Researcher: The target is a winged helix-turn-helix domain-containing protein from Escherichia: MEKADSLNEIRVDTLKNLIIVKGEPNLLSKNECLLIKYFYERQGVIISRDELIQQCWPGRVVSPTSLPVAIKHIRDILKKAGHNDAIKTHKGEGYSLLPNILEIDFIDTHTESKSGDLKKNRKK

The starting minibinder is: SNNLEKEIELDQEIYELIDDIEILFQEYEKKIKKIASEEDRKRIEKIYEDFYKLLVSNVSKEEMIKEKRKIKKVLDKILDKYRSLQ

Predicted structure:
Amino acid sequence: MEKADSLNEIRVDTLKNLIIVKGEPNLLSKNECLLIKYFYERQGVIISRDELIQQCWPGRVVSPTSLPVAIKHIRDILKKAGHNDAIKTHKGEGYSLLPNILEIDFIDTHTESKSGDLKKNRKK
Amino acid sequence: SNNLEKEIELDQEIYELIDDIEILFQEYEKKIKKIASEEDRKRIEKIYEDFYKLLVSNVSKEEMIKEKRKIKKVLDKILDKYRSLQ
Repeated sequence: MEKADSLNEIRVDTLKNLIIVKGEPNLLSKNECLLIKYFYERQGVIISRDELIQQCWPGRVVSPTSLPVAIKHIRDILKKAGHNDAIKTHKGEGYSLLPNILEIDFIDTHTESKSGDLKKNRKK
Repeated sequence: SNNLEKEIELDQEIYELIDDIEILFQEYEKKIKKIASEEDRKRIEKIYEDFYKLLVSNVSKEEMIKEKRKIKKVLDKILDKYRSLQ
């Protein structure tokens, strides 16, 4: 029986745009996947609204509600995992992910298994 | 043009109101939820969900600002009942 790790793990599958919490998949947009990943890479840092939009909606014109709606969706999913206060709003400054509160396993690429070379049976 | 400057000001006010409402809800969850009546918890949580329904609606920016100011006032008033109890 695995202890603690499987009950507390969050997995993000960026190929399928899923966040898996307690074994249950939840759909994300591509932008929301980028957002979770960017926050995780910069835990504890207050990231401005403009920086989050630039990084997570590249080349897009976004409405003033796009980021808050994405943050709310992510907050709701994290709440299911027991993390009610993981992402904090900083008035006029942006948002932060509290450091060391989440453990996220990212599934970024479909890694082909390296087939080992078949043992060569021919003898000469 | 004057329209571009007005749109920037509307966007800035929308951002500020969203931040204010999110911060009020953070206060509720951390400090007030555990002491609030069941009736007030249900009201606050419904107001918060209705706020996010407003964010995805097709209303004008001016109407969104007007409705968000109402939401902020109602939320603040409910929370004030409990701030004085601490």

How does it sit?

Modeller: All structures and outcomes here are computed from predicted interfaces, not measured. Binder helix 1 runs from target P64 across T89 and K91, with D19, D20, E22 and E29 pairing with target R49, K91, R75 and K79 respectively. Helix 2 covers target T65, V69 and K72, and helix 3 touches T65. Each step mutates the parent, the best design so far.

Researcher: Is predicted binding gained or reduced with E22Q+E29P+Y52R?

Modeller: Greatly reduced. No reliable pose emerges, so any explanation is inference. The mutations remove the charges pairing with target R75 and K79, put proline in a helix, and bring a positive charge beside target K72.

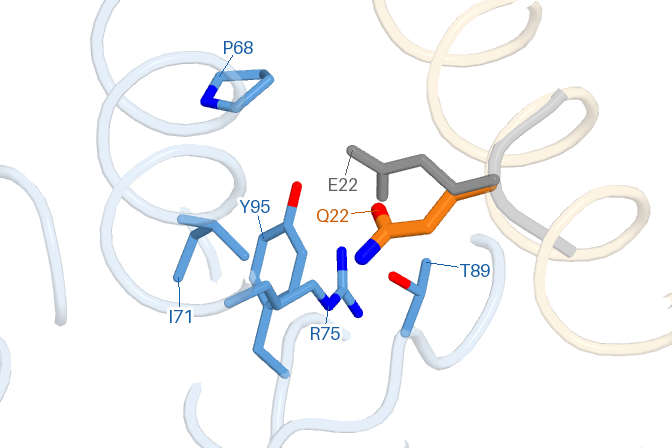
E22Q near target R75 and T89, overlaid on the parent's pose, with the old side chain gray, the new orange and target residues blue. Each close-up shows one of several predicted models, with close polar atoms joined by dashes; a bond that most other predictions lack is treated as absent in the text.

Researcher: Does D20E+E22L+M64F show enhanced predicted affinity over the parent?

Modeller: No, sharply diminished. E20 still pairs with target K91, and F64 still touches target T65. L22 rests against target T89 and Y95 but gives up the R75 salt bridge and T89 hydrogen bond. Binder E49 also loses target K72. Those polar losses may be the cause.

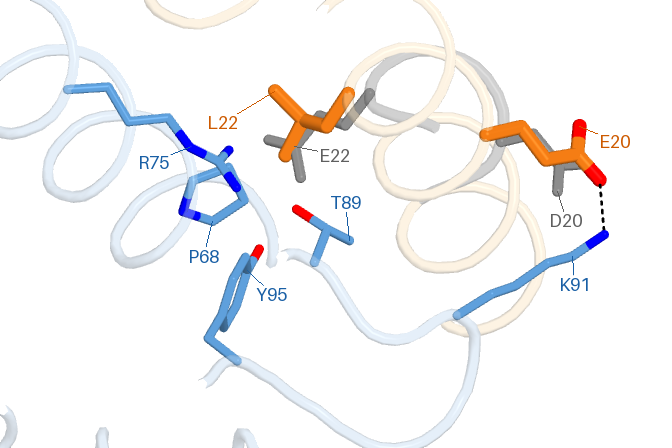
E22L and D20E with target R75, T89, K91 and Y95.

Researcher: Is E16S a predicted upgrade for binding?

Modeller: No, it's a sideways move. E16 in helix 1 has no lasting contact, while serine hydrogen-bonds to target K91 without evident benefit.

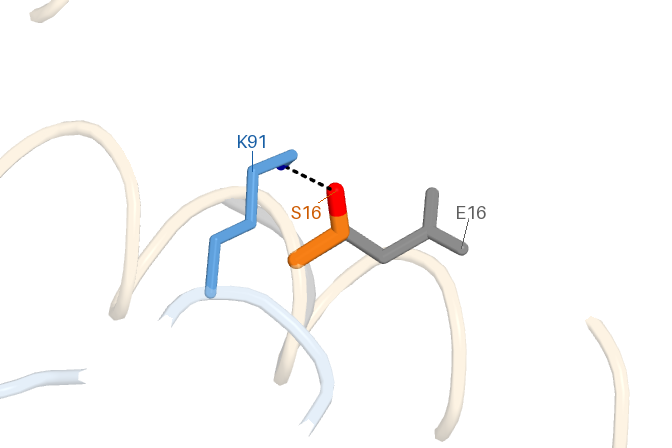
E16S beside target K91.

Researcher: Tell me plainly whether Y15N+E16S+Y48R helps or harms modelled binding.

Modeller: It helps, and becomes the parent. N15 trades packing on target P64 for a hydrogen bond to target R49, and S16 bonds to target K91. In helix 2, R48 keeps tyrosine's contact with target K72 and adds a salt bridge to D76, despite the positive K72 and K79 nearby. Since E16S alone is neutral, the other mutations probably matter.

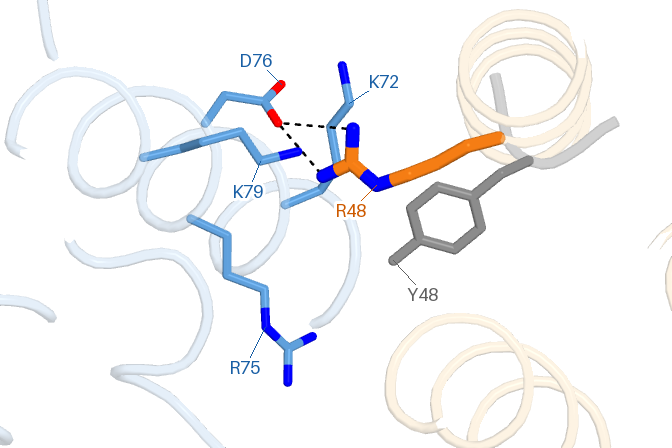
Y48R among target K72, R75, D76 and K79.

Researcher: With R48Y+V56A, would the modelled complex be more or less stable?

Modeller: Less stable. Tyrosine offers target D76 a hydrogen bond in place of the salt bridge, and the smaller A56 loses hold of target V69. Either could contribute.

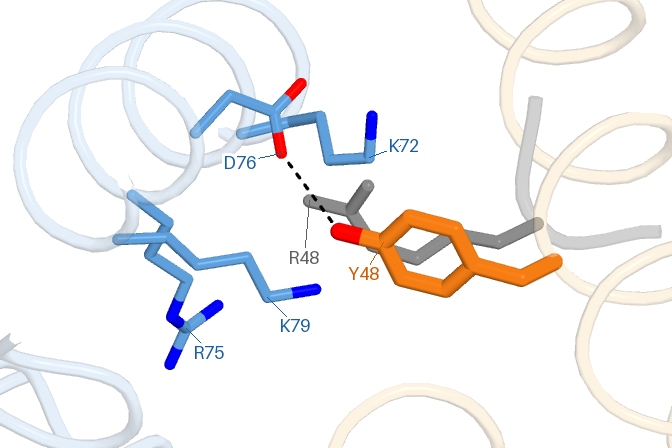
R48Y near target K72 and D76.

Researcher: Does K33R+Y52F+L55F improve predicted affinity?

Modeller: No, it drops steeply, with no dependable pose. In the parent, loop residue K33 lies near target K79, Y52 rests on target K72, and L55 fits against target T65, P68 and V69. Phenylalanine may crowd that last spot, but the mutations aren't separated.

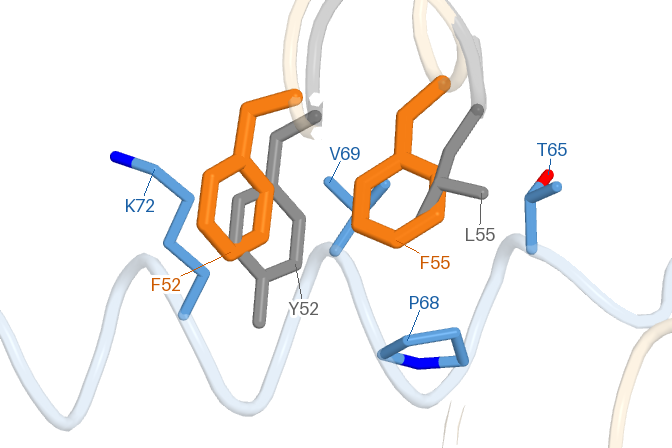
L55F and Y52F with target T65, P68, V69 and K72.

Researcher: Is predicted binding gained or reduced with E22L alone?

Modeller: Greatly reduced. Glutamate pairs with target R75 and hydrogen-bonds to T89 and Y95, whereas leucine merely touches T89. Binder R48 also slips off target K72. This site appears to need a charged hydrogen-bond acceptor.

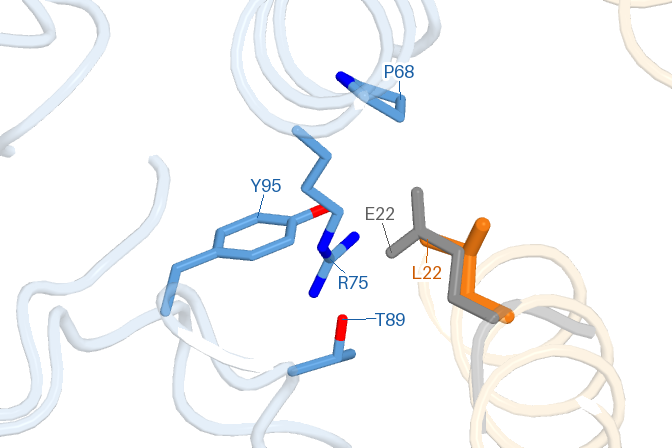
E22L facing target R75, T89 and Y95.

Researcher: Does I18V+E29H enhance predicted affinity?

Modeller: No, it's comparable. V18 still reaches target P68. H29 exchanges the salt bridge with target K79 for contact with N84 and a hydrogen bond to D85, so that bridge looks replaceable. The parent stays.

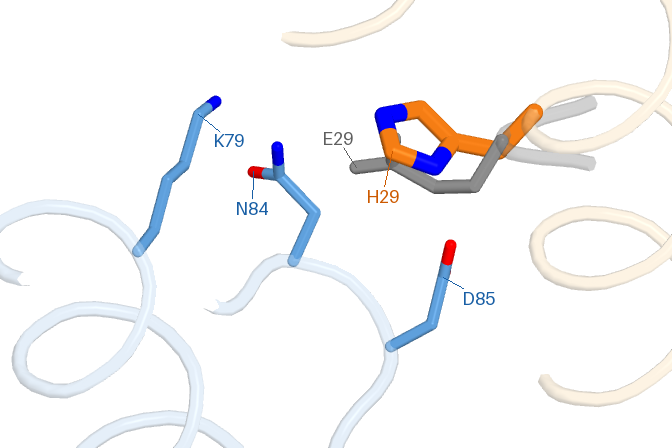
E29H near target K79, N84 and D85.

Researcher: Is Y52R+L55T a predicted upgrade?

Modeller: No, a severe downgrade, and the pose is uncertain. Arginine might repel target K72, while threonine offers less nonpolar surface to target P68 and V69.

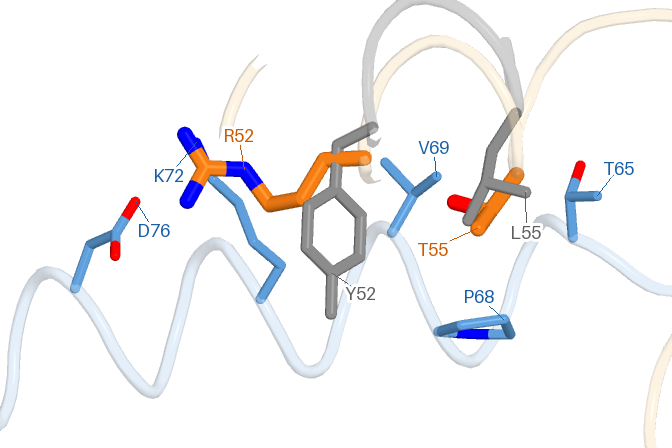
Y52R and L55T overlaid on the parent's pose, near target T65, P68, V69 and K72.

Researcher: Does R48M help or harm modelled binding?

Modeller: It harms. Methionine holds neither target D76 nor K72, and binder E22 loses its bridge to target R75. Relieving the like-charge crowding apparently doesn't repay those losses.

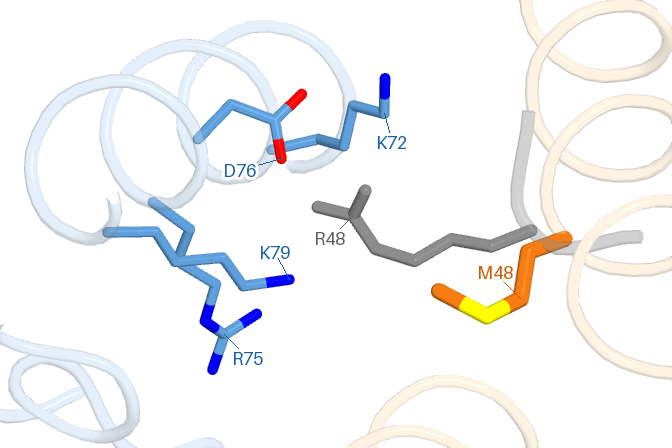
R48M near target K72 and D76.

Researcher: Would E29Q+V56A make the modelled complex more or less stable?

Modeller: More stable, so both carry forward. Q29 leaves target K79 to lie against N84, A56 only grazes target V69, and binder M64 regains target T65. These contacts don't clearly explain the gain. V56A's presence here does point to R48Y as the likelier cost in their earlier pairing.

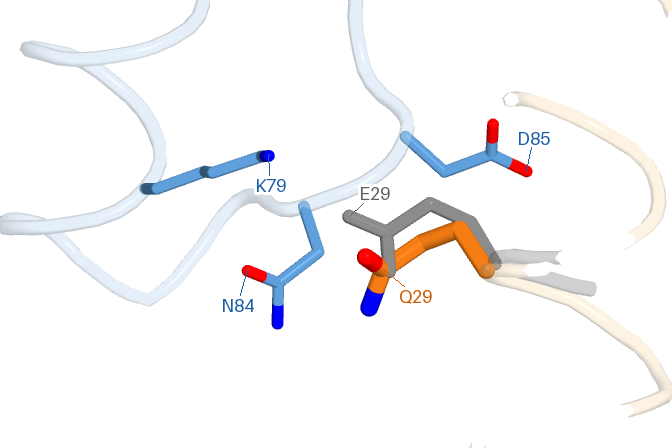
E29Q near target K79, N84 and D85.

Researcher: Does E5L+N15Y+R48Y improve predicted affinity?

Modeller: No, it falls heavily. Position 5 stays off the interface. Y15 recovers target P64, but Y48 lacks the bridge to target D76, and binder E22 loses its hydrogen bonds to target T89 and Y95. Extra packing seems a poor exchange for them.

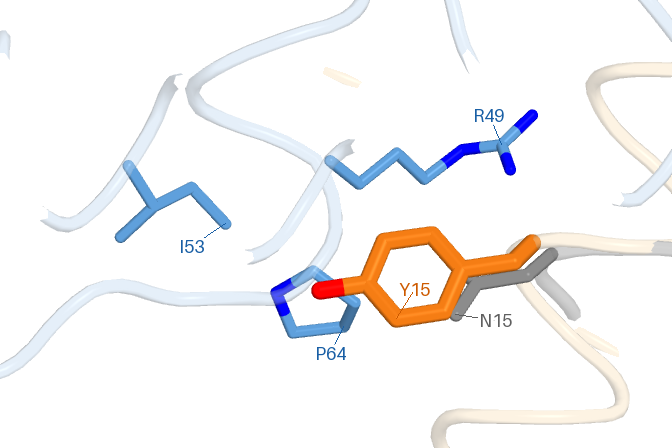
N15Y beside target R49 and P64.

Researcher: Is predicted binding gained or reduced with N15S+D19L+K30Q?

Modeller: Much reduced. S15 still touches target R49, and Q30 swaps a like-charge approach to target K88 for contact with D85. L19 packs but forfeits the salt bridge to target R49 and the bond to the G92 backbone. Binder E22 and Q26 also lose their polar links to target R75. I suspect D19L, though it isn't isolated.

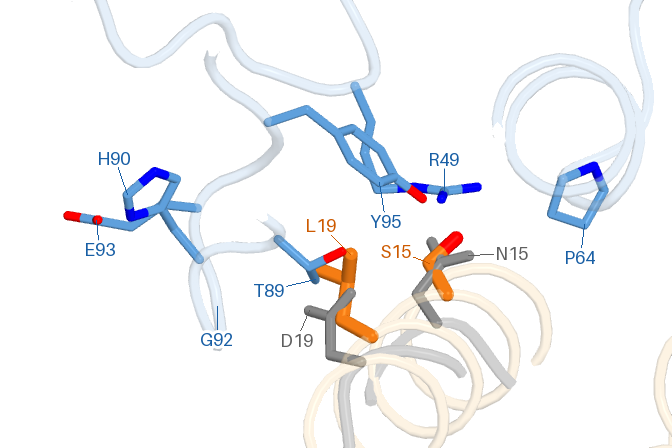
D19L and N15S with target R49, T89, G92 and Y95.

Researcher: Does K68Q enhance predicted affinity?

Modeller: Yes, and it joins the parent. Neither side chain at this helix 3 position steadily touches the target, and binder L55 loses target V69, so the contacts don't account for it.

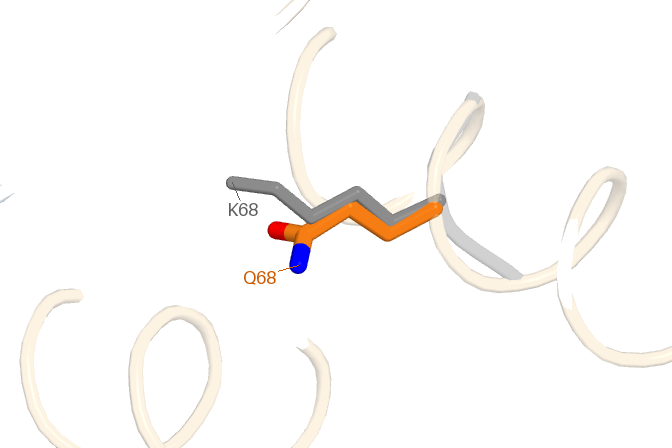
K68Q, with no target residue close enough to draw.

Researcher: Is R48Y+E49S+L55N a predicted upgrade?

Modeller: No, a large downgrade. Y48 loses the salt bridge to target D76, and S49 the one to target K72. N55 keeps the backbone bond to target T65 but no longer covers P68. Helix 2 probably sheds too much grip at once.

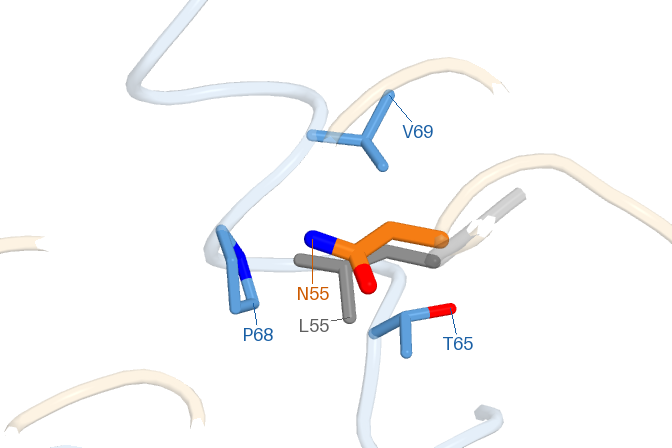
L55N near target T65, P68 and V69.

Researcher: Does R48Q help or harm modelled binding?

Modeller: It harms badly. Glutamine still lies against target K72 but makes no salt bridge to D76. Together with the methionine and tyrosine results, that suggests the positive charge matters here.

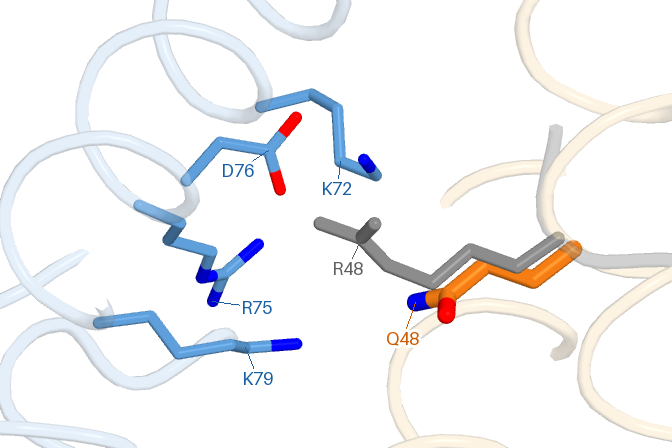
R48Q near target K72 and D76.

Researcher: Would N15H+I44V+S60P make the modelled complex more or less stable?

Modeller: About equally stable, so the parent stays. H15 keeps touching target R49 and adds packing and a hydrogen bond at target P64, where binder D11, I14 and K61 also settle. V44 in helix 2 and P60 in a loop remain off the interface. More contact around that target proline brings no evident gain.

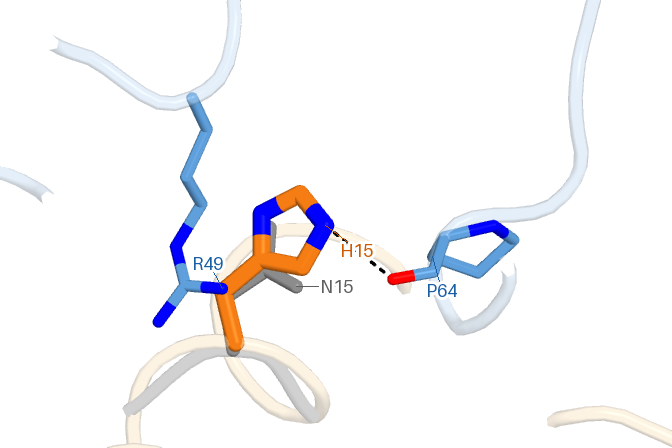
N15H beside target R49 and P64.

Researcher: Which design is best overall?

Modeller: The one carrying Y15N+E16S+E29Q+Y48R+V56A+K68Q, predicted to bind far better than the start, with a confidently modelled interface: SNNLEKEIELDQEINSLIDDIEILFQEYQKKIKKIASEEDRKRIEKIREDFYKLLASNVSKEEMIKEQRKIKKVLDKILDKYRSLQ

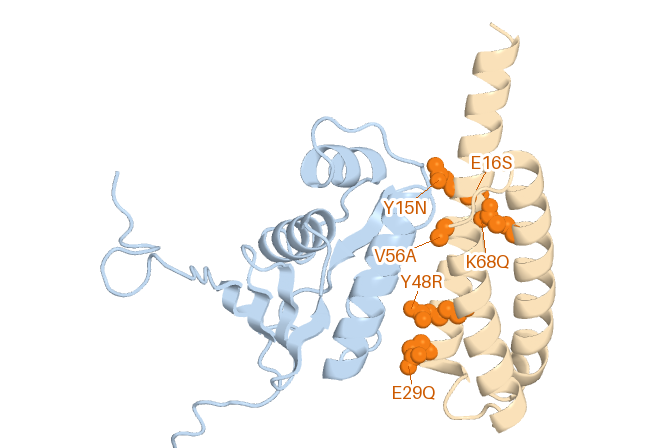
The final complex, target pale blue and binder pale orange, with side chains that differ from the start as orange spheres.

Researcher: What does this target want from a binder?

Modeller: The predictions favor matched charges. Single mutations support glutamate at 22, facing target R75, T89 and Y95, and arginine at 48, reaching target D76. Combined mutations suggest keeping D19 for target R49 and G92, E49 for target K72, and the packing of Y52 and L55 along the target's T65 to K72 stretch. Binder D20, I23 and Q26 complete the contact around target T89 and K91.

Positions 15, 18 and 29 appear more tolerant, with small polar N15 and neutral Q29 in the best design. The predictions disfavor neutralizing 22 or 48, or trading salt bridges for nonpolar contact at the centre of the site, and they counsel caution about changing 52 and 55.